# Fitting a nanobody to a polar loop of Cu-Zn superoxide dismutase

A surface made mostly of loops, rich in charged and small polar side chains, offers little hydrophobic area to bury, and every polar group a binder covers must be compensated for the water it loses. This is the problem posed by a site on the Cu-Zn superoxide dismutase of Alphaproteobacteria.

Target sequence: MTHHPSTHAASTRRLWTAAAAGALCLGVAAPMAVAQSSGAEMPEKDITFTSAEGEEIGTGTLTGTPAGVLIEVDLQNLPADSWHGFHIHEKGVCDVESGFKSAGGHFNAGDTEHGLLVEGGAHSGDMPNQYVSADGKLIAQVLNTAVSIGGEADVSGRAIVIHGGADDYESQPSGDAGERIACAVIE

Starting nanobody: QVQLVESGGGVVQPGRSLRLSCAASGFTFGTYGMGWYRQAPGKQRELVASINYNGKKTNYADSVKGRFTISRDNSKNTMYLQMNSLKPEDTAVYYCAKLFDGNPYDVDYWGQGTQVTVSS

The two are predicted to dock like this:
Amino acid sequence: MTHHPSTHAASTRRLWTAAAAGALCLGVAAPMAVAQSSGAEMPEKDITFTSAEGEEIGTGTLTGTPAGVLIEVDLQNLPADSWHGFHIHEKGVCDVESGFKSAGGHFNAGDTEHGLLVEGGAHSGDMPNQYVSADGKLIAQVLNTAVSIGGEADVSGRAIVIHGGADDYESQPSGDAGERIACAVIE
Amino acid sequence: QVQLVESGGGVVQPGRSLRLSCAASGFTFGTYGMGWYRQAPGKQRELVASINYNGKKTNYADSVKGRFTISRDNSKNTMYLQMNSLKPEDTAVYYCAKLFDGNPYDVDYWGQGTQVTVSS
């Protein structure tokens, strides 16, 4: 009957611009009632990154979109002036004691090979390298078109891992990106 | 079913050369990073050299730089260590290794080892 809310309670604090930007005339801007509406709910997940030393180094969000999952991160205390592998891993377990081996391999819903440059690739969790600036910060937005929140290739219960070196986009199974230096659980 | 088989070890005089080989099977060799390690009696196993999947990136321990060269031939599933100007302190069992994530400090599989002895 009623009142089992299934909760994609995606709040929308996003407003989009009213289409009233046309003519000058003036002085009458009809408010768009649609501007408060959250008619298409976009699921969101907040994540927190833990360094290999066990320190919290920042946060991110995942937003389910019609085009895939948008990942936004704002991190600090990472190795400066370098490119780093940045992947979704299959297990949402970020144990510092295991060097984040607890997160398993890359999320691979399609049973493919690693690598954005590999004909039989990529893994569902494969994404471009991310750059850490001179002050040790990583601020990035990445769209992964191979995954979703809920449904097919669901990222729920998985992890995002940042590597100490860059993904070469070809080596198996992880692009020879080296040690795992940060990890965030996707609940 | 991963197998790594070292060969080419032996007894040599100081200043001479040896070439070690590591024959690999049970995995797609040309897509993985590899390494050579050694263990002298009473010492911990140490990295000697590492090489990425296509051979373009290499790393060497300071003690062997300029004397040793790591290489690979992916068409033969074989990695090599050319050891020149050998010294008594190079005496050790040498191991081939398949790396985890290309990390020289995290080894997936070890070979059985081959003995190298440098003495007069």
């Amino acid at each position: 009957m009623t009142h089992h809310p299934s909760t994609h309670a995606a709040s929308t604090r996003r407003l989009w611009t009213a289409a009233a930007a046309g003519a000058l005339c003036l002085g009458v801007a009809a408010p768009m009632a649609v501007a408060q509406s959250s008619g298409a709910e976009m699921p969101e997940k907040d994540i927190t990154f833990t360094s290999a030393e066990g320190e919290e180094i920042g946060t991110g969000t995942l937003t389910g979109t019609p085009a895939g999952v948008l990942i936004e991160v704002d991190l600090q205390n990472l190795p400066a002036d370098s490119w780093h592998g940045f992947h979704i891993h299959e297990k949402g377990v970020c144990d510092v004691e295991s060097g984040f081996k607890s997160a398993g391999g890359h999320f691979n819903a399609g049973d493919t090979e690693h690598g954005l440059l590999v004909e039989g690739g990529a893994h569902s969790g494969d994404m471009p390298n991310q750059y850490v600036s001179a002050d040790g910060k990583l601020i990035a937005q990445v769209l992964n078109t191979a995954v979703s929140i809920g449904g097919e290739a669901d990222v729920s219960g998985r992890a995002i891992v940042i590597h100490g070196g860059a993904d070469d986009y070809e080596s198996q199974p992880s692009g020879d990106a080296g040690e795992r230096i940060a990890c965030a659980v996707i609940e | 079913q991963v197998q790594l088989v070292e060969s080419g070890g032996g007894v040599v005089q100081p200043g001479r050369s040896l070439r070690l080989s590591c024959a690999a099977s049970g995995f797609t060799f040309g897509t993985y990073g590899m390494g050579w390690y050694r263990q002298a009696p009473g010492k911990q196993r140490e990295l000697v050299a590492s090489i990425n999947y296509n051979g373009k990136k290499t790393n060497y321990a300071d003690s062997v730089k300029g004397r040793f060269t790591i290489s690979r031939d992916n068409s033969k599933n074989t990695m090599y260590l050319q050891m020149n100007s050998l010294k008594p302190e190079d005496t050790a069992v040498y191991y081939c290794a398949k790396l985890f994530d290309g990390n020289p400090y995290d080894v997936d599989y070890w070979g059985q080892g081959t003995q190298v002895t440098v003495s007069s």

All structures and binding effects described here are predicted by computation, not measured. Residues are numbered sequentially along each chain, without an antibody scheme. Each candidate mutates the baseline, the best nanobody so far, and is compared with it. The first baseline has no reliably modelled position on the target.

## 1. Lys57His

Lys57His, in CDR2, is predicted to diminish binding. It replaces a long cationic side chain with a mostly neutral ring, but neither version docks reliably, so contacts cannot explain the loss.

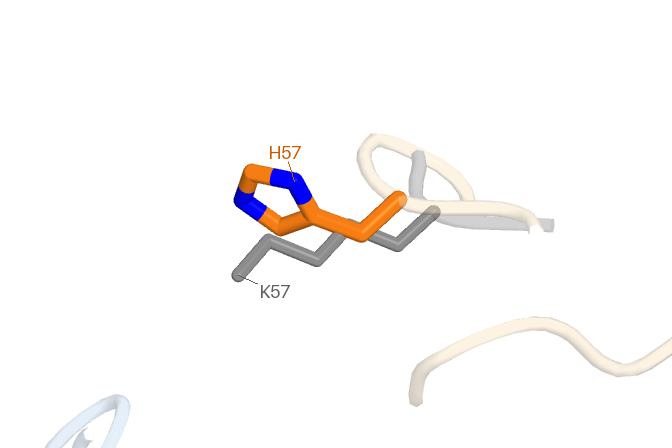
Lys57His is shown with the old side chain gray and the new one orange; target residues, blue in other close-ups, are too distant to appear. Here and below, any dashes link polar atoms that lie close in one sampled model; some don't hold up in repeat predictions, and the text doesn't count them.

## 2. Gly33Ala, Gly102Ala and Asp106Asn

Together, Gly33Ala in CDR1 and Gly102Ala and Asp106Asn in CDR3 are predicted to diminish binding. Two glycines gain methyl groups and a negative charge disappears. Placement remains uncertain, and no single mutation can be blamed.

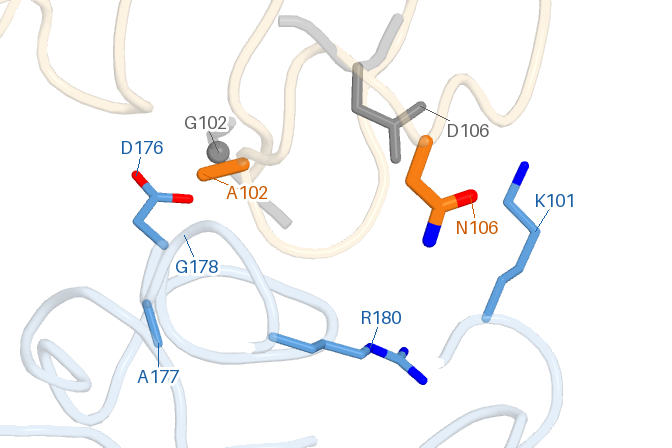
Gly102Ala and Asp106Asn appear with target Lys101, Asp176, Ala177, Gly178 and Arg180.

## 3. Tyr53Asn

Tyr53Asn is predicted to boost binding and becomes the baseline. The nanobody now takes a defined position, with this CDR2 asparagine resting against target Gln172 and hydrogen bonding to its backbone. The compact amide probably fits the loop more easily than the aromatic ring.

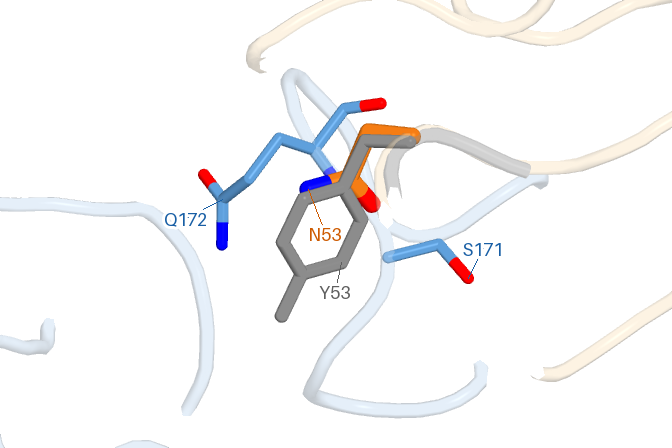
Tyr53Asn is shown beside target Ser171 and Gln172, with the old binder laid onto the new pose.

## 4. Tyr32Leu

Predicted binding is essentially unchanged by Tyr32Leu, so the baseline keeps tyrosine. Either side chain at this CDR1 position lies against target Pro173, suggesting that the contact needs nonpolar surface more than aromaticity.

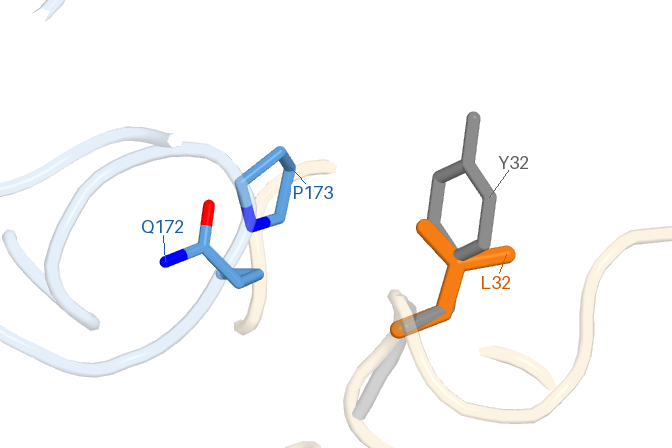
Tyr32Leu appears with target Gln172 and Pro173.

## 5. Phe100Met

Phe100Met is predicted to diminish binding sharply. The CDR3 phenylalanine leans on target Lys101 and Arg180, whereas the methionine variant has no dependable placement. A flat, electron-rich ring may suit these long cationic side chains better than a flexible thioether does.

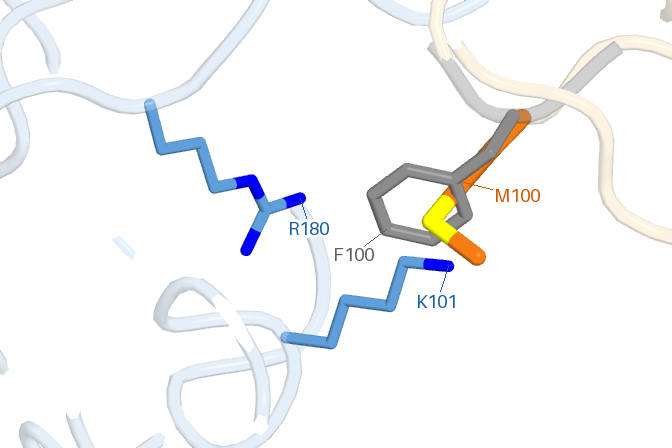
Phe100Met is shown with target Lys101 and Arg180, the variant laid onto the earlier pose.

## 6. Gly102Ser

With Gly102Ser, predicted binding is greatly diminished. The CDR3 glycine only grazes target Pro173 and Asp176, yet serine leaves the docking uncertain. The loop may need glycine's small size or its backbone freedom.

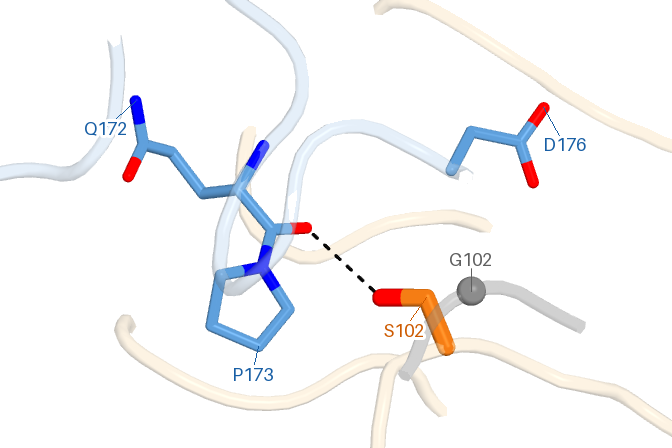
Gly102Ser appears with target Gln172, Pro173 and Asp176.

## 7. Asp101Glu

Asp101Glu is predicted to boost binding and is carried forward. At this CDR3 position, both acids touch and hydrogen bond to target Ser174 and form a salt bridge with target Arg180. The unchanged contacts do not explain the gain, though an extra methylene might ease their geometry.

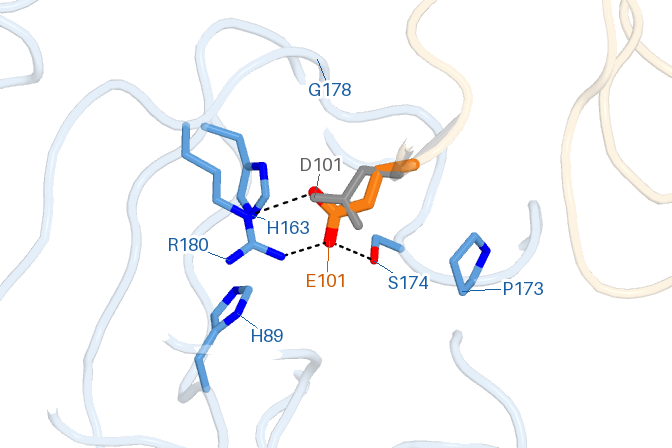
Asp101Glu is shown among target residues including Pro173, Ser174 and Arg180.

## 8. Asn53Leu

Asn53Leu is predicted to diminish binding. Leucine cannot make asparagine's side-chain hydrogen bond to the target Gln172 backbone, and packing moves from target Ser171 and Gln172 to Glu170 and Ser171.

Binder Thr31 and Glu101 gain backbone hydrogen bonds to target Gln172 and Ala177 respectively, while binder Tyr32 shifts from target Pro173 to Gln172. These gains apparently fail to offset the losses, which include the hydrogen bond from binder Asn52 to target Ser171 and the salt bridge from binder Lys56 to target Glu170.

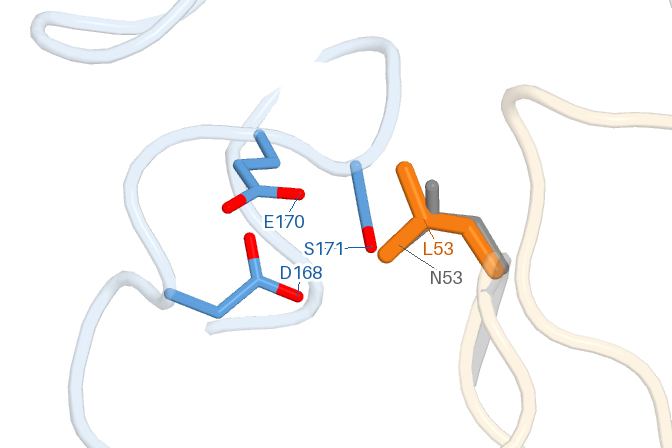
Asn53Leu appears with target Asp168, Glu170 and Ser171, the old binder laid onto the new pose.

## 9. Asn52Ser

Asn52Ser strongly diminishes predicted binding. The CDR2 asparagine hydrogen bonds to target Ser171; with serine, no clear binding arrangement emerges. The shorter side chain may be unable to reach a partner.

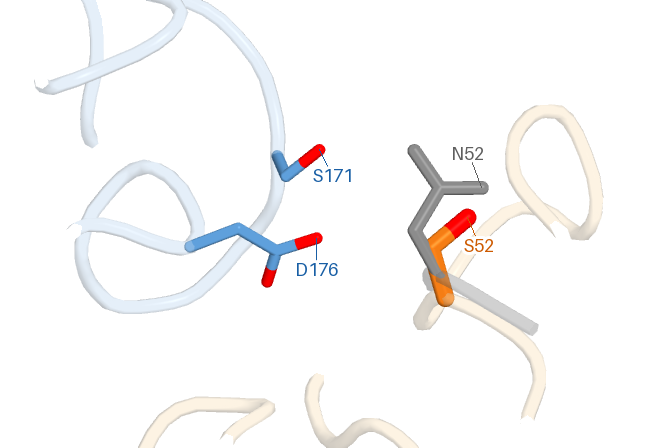
Asn52Ser is shown with target Ser171 and Asp176.

## 10. Thr58Ile, Glu101Asp and Pro104Val

Combining Thr58Ile, Glu101Asp and Pro104Val is predicted to diminish binding. Binder positions 58 and 104 make no persistent target contact before or after, and aspartate retains the links to target Ser174 and Arg180. Undoing candidate 7 plausibly contributes, but the effects are not separated.

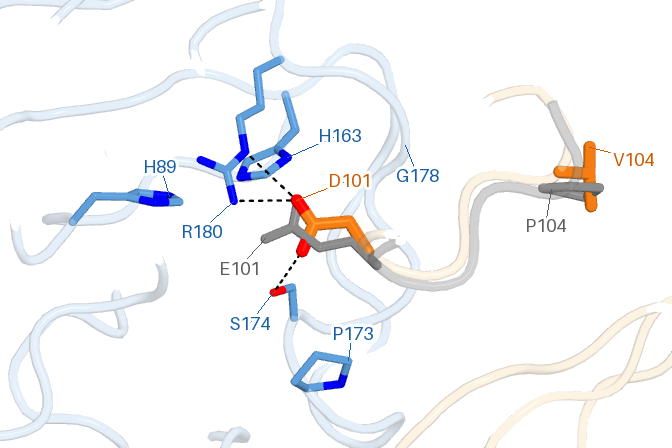
Glu101Asp and Pro104Val appear with target residues including Pro173, Ser174 and Arg180.

## 11. Phe100Gln

Phe100Gln is predicted to diminish binding severely. A polar amide replaces the ring that lies against target Lys101 and Arg180, and the complex becomes ill defined. Alongside the methionine result, this suggests that the aromatic face matters.

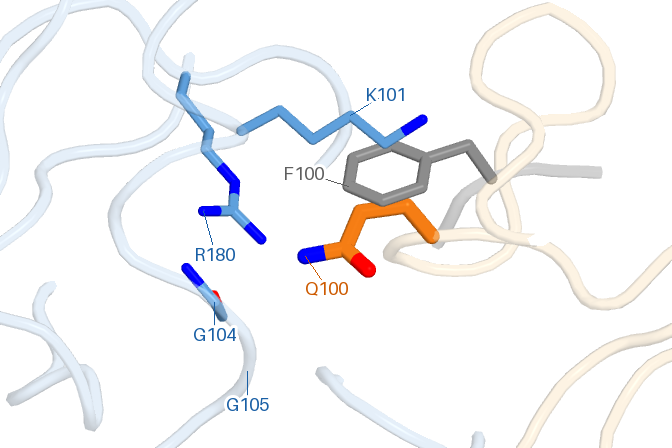
Phe100Gln is shown with target Lys101, Gly104, Gly105 and Arg180.

## 12. Gly102Val

Predicted binding is much diminished by Gly102Val. Glycine just brushes target Asp176, while the valine variant finds no reliable position. A branched side chain would aggravate either crowding or backbone strain, consistent with the serine result.

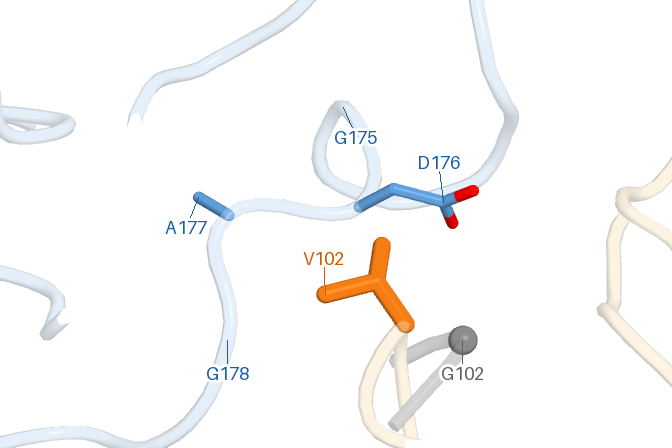
Gly102Val appears with target Gly175 through Gly178, the variant laid onto the earlier pose.

## 13. Met34Val, Asn53Tyr and Asn103Asp

Met34Val, Asn53Tyr and Asn103Asp are jointly predicted to diminish binding greatly. Binder position 34 has no lasting target contact either way. Tyrosine trades asparagine's hydrogen bond to the target Gln172 backbone for one to target Glu170. The new aspartate presses on target Gly178 and Glu179, previously only grazed, bringing like charges together.

Binder Thr31 and Tyr32 gain contact with target Gln172, but binder Asn52 loses its hydrogen bond, and binder Lys56 and Lys57 lose salt bridges to target Glu170 and Asp168. Both repulsion and a disturbed CDR2 may contribute.

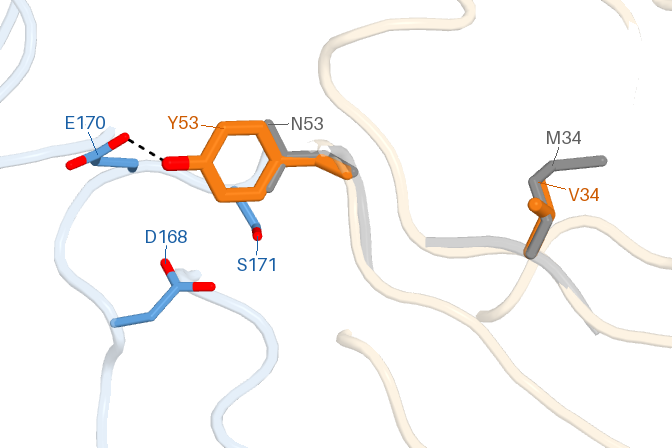
Asn53Tyr and Met34Val are shown with target Asp168, Glu170 and Ser171, the old binder laid onto the new pose.

## 14. Thr31His

Thr31His leaves predicted binding about the same and is not adopted. Both side chains skim target Gln172 and Pro173 from CDR1, and histidine adds only a glancing contact with target Glu113, apparently too light to matter.

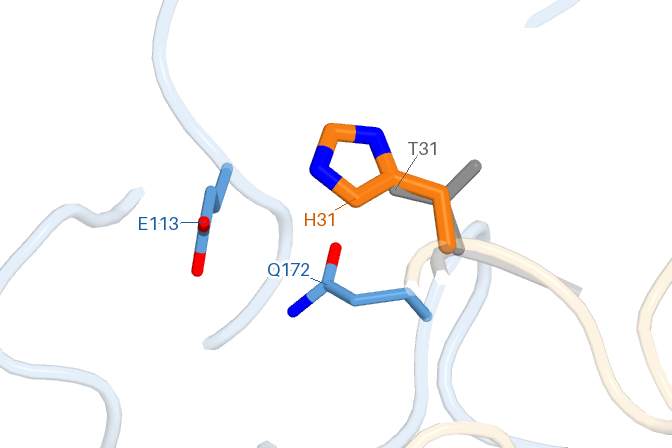
Thr31His appears with target Glu113 and Gln172.

## 15. Gly33Leu

Gly33Leu is predicted to diminish binding drastically. This CDR1 glycine makes faint contact with target Gln172, and leucine leaves the nanobody without a clear placement. There may be no room for so much bulk.

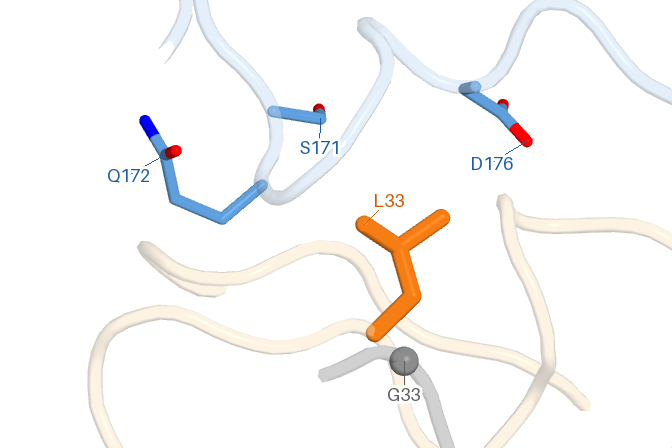
Gly33Leu is shown with target Ser171, Gln172 and Asp176.

## 16. Asn53Leu, Lys57His and Leu99Pro

Together, Asn53Leu, Lys57His and Leu99Pro are predicted to boost binding greatly, and all enter the baseline. Binder Leu53 gives up asparagine's contacts with target Gln172, lies against target Glu170 and Ser171, and hydrogen bonds to the latter through its own backbone. Binder His57 only grazes target Asp168, losing lysine's salt bridges to it and to target Asp176. Binder position 99, in CDR3, still makes no steady contact.

Binder Asn52 switches its hydrogen bond from target Ser171 to Asp168, while target Gln172 gains a backbone hydrogen bond with binder Thr31 and packing from binder Tyr32. Asn53Leu and Lys57His were each unfavorable alone, the latter in the starting design, so context appears decisive. Proline may stiffen CDR3 helpfully, but no candidate isolates it.

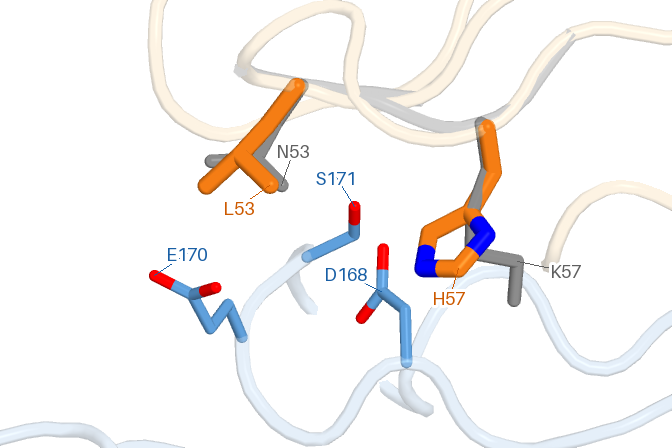
Asn53Leu and Lys57His appear with target Asp168, Glu170 and Ser171, the old binder laid onto the new pose.

## 17. Gly102Asp

Gly102Asp is predicted to diminish binding steeply. Glycine's backbone hydrogen bonds to target Asp176. Aspartate instead bonds to the target backbone at Ser174, Gly175, Asp176 and Gly178, but puts its charge near that of Asp176. Binder Glu101 loses its hold on target Pro173 and Ser174, and binder Asn54 its hydrogen bond to target Glu170. Repulsion and displacement probably outweigh the added bonds.

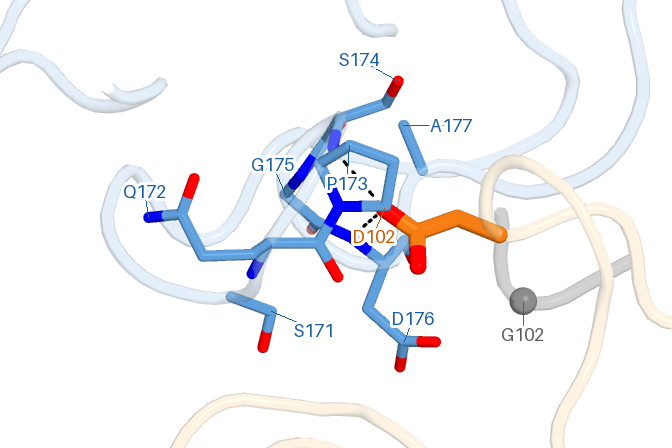
Gly102Asp is shown with target Ser171 through Ala177.

## 18. Leu53Tyr

Leu53Tyr greatly diminishes predicted binding. Tyrosine keeps contact with target Glu170 and adds a hydrogen bond to it, but abandons target Ser171. Binder Asn52 and Asn54 lose their hydrogen bonds to target Asp168 and Glu170, and binder Glu101 leaves target Pro173. The ring seems to gain its bond at the expense of the surrounding network.

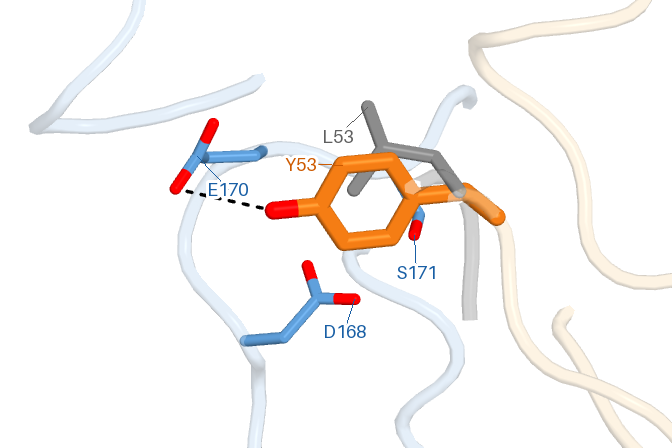
Leu53Tyr appears with target Asp168, Glu170 and Ser171.

## The resulting design

Candidate 16 is the best overall, with a confidently modelled interface and far better predicted binding than the start. Its net mutations are Tyr53Leu, Lys57His, Leu99Pro and Asp101Glu.

Final nanobody: QVQLVESGGGVVQPGRSLRLSCAASGFTFGTYGMGWYRQAPGKQRELVASINLNGKHTNYADSVKGRFTISRDNSKNTMYLQMNSLKPEDTAVYYCAKPFEGNPYDVDYWGQGTQVTVSS

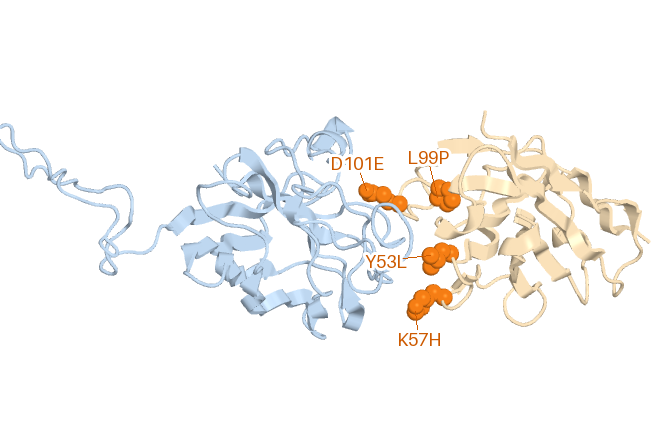
The final complex shows the target in pale blue and the binder in pale orange, with side chains that differ from the start as orange spheres.

## What this target wants

In CDR3, the predictions favor phenylalanine at 100 against target Lys101, glutamate at 101 engaging target Ser174 and Arg180, and glycine at 102 beside target Asp176. Binder Asp106 adds a salt bridge to target Lys101, though it is never tested alone.

In CDR2, they favor asparagine at 52 and a medium-sized residue at 53: asparagine or, better, leucine accompanied by binder His57 and Pro99. Binder Asn54 and Lys56, never varied, supply polar partners for target Glu170. CDR1 holds target Gln172, and in earlier baselines tolerates histidine at 31 or leucine at 32.

The predictions disfavor bulk at binder position 33, tyrosine at 53, flexible replacements for the ring at 100, and every side chain tried at 102. They also caution against placing acids beside target Asp176 or, less certainly, Glu179, and against adding hydrogen bonds that displace existing ones.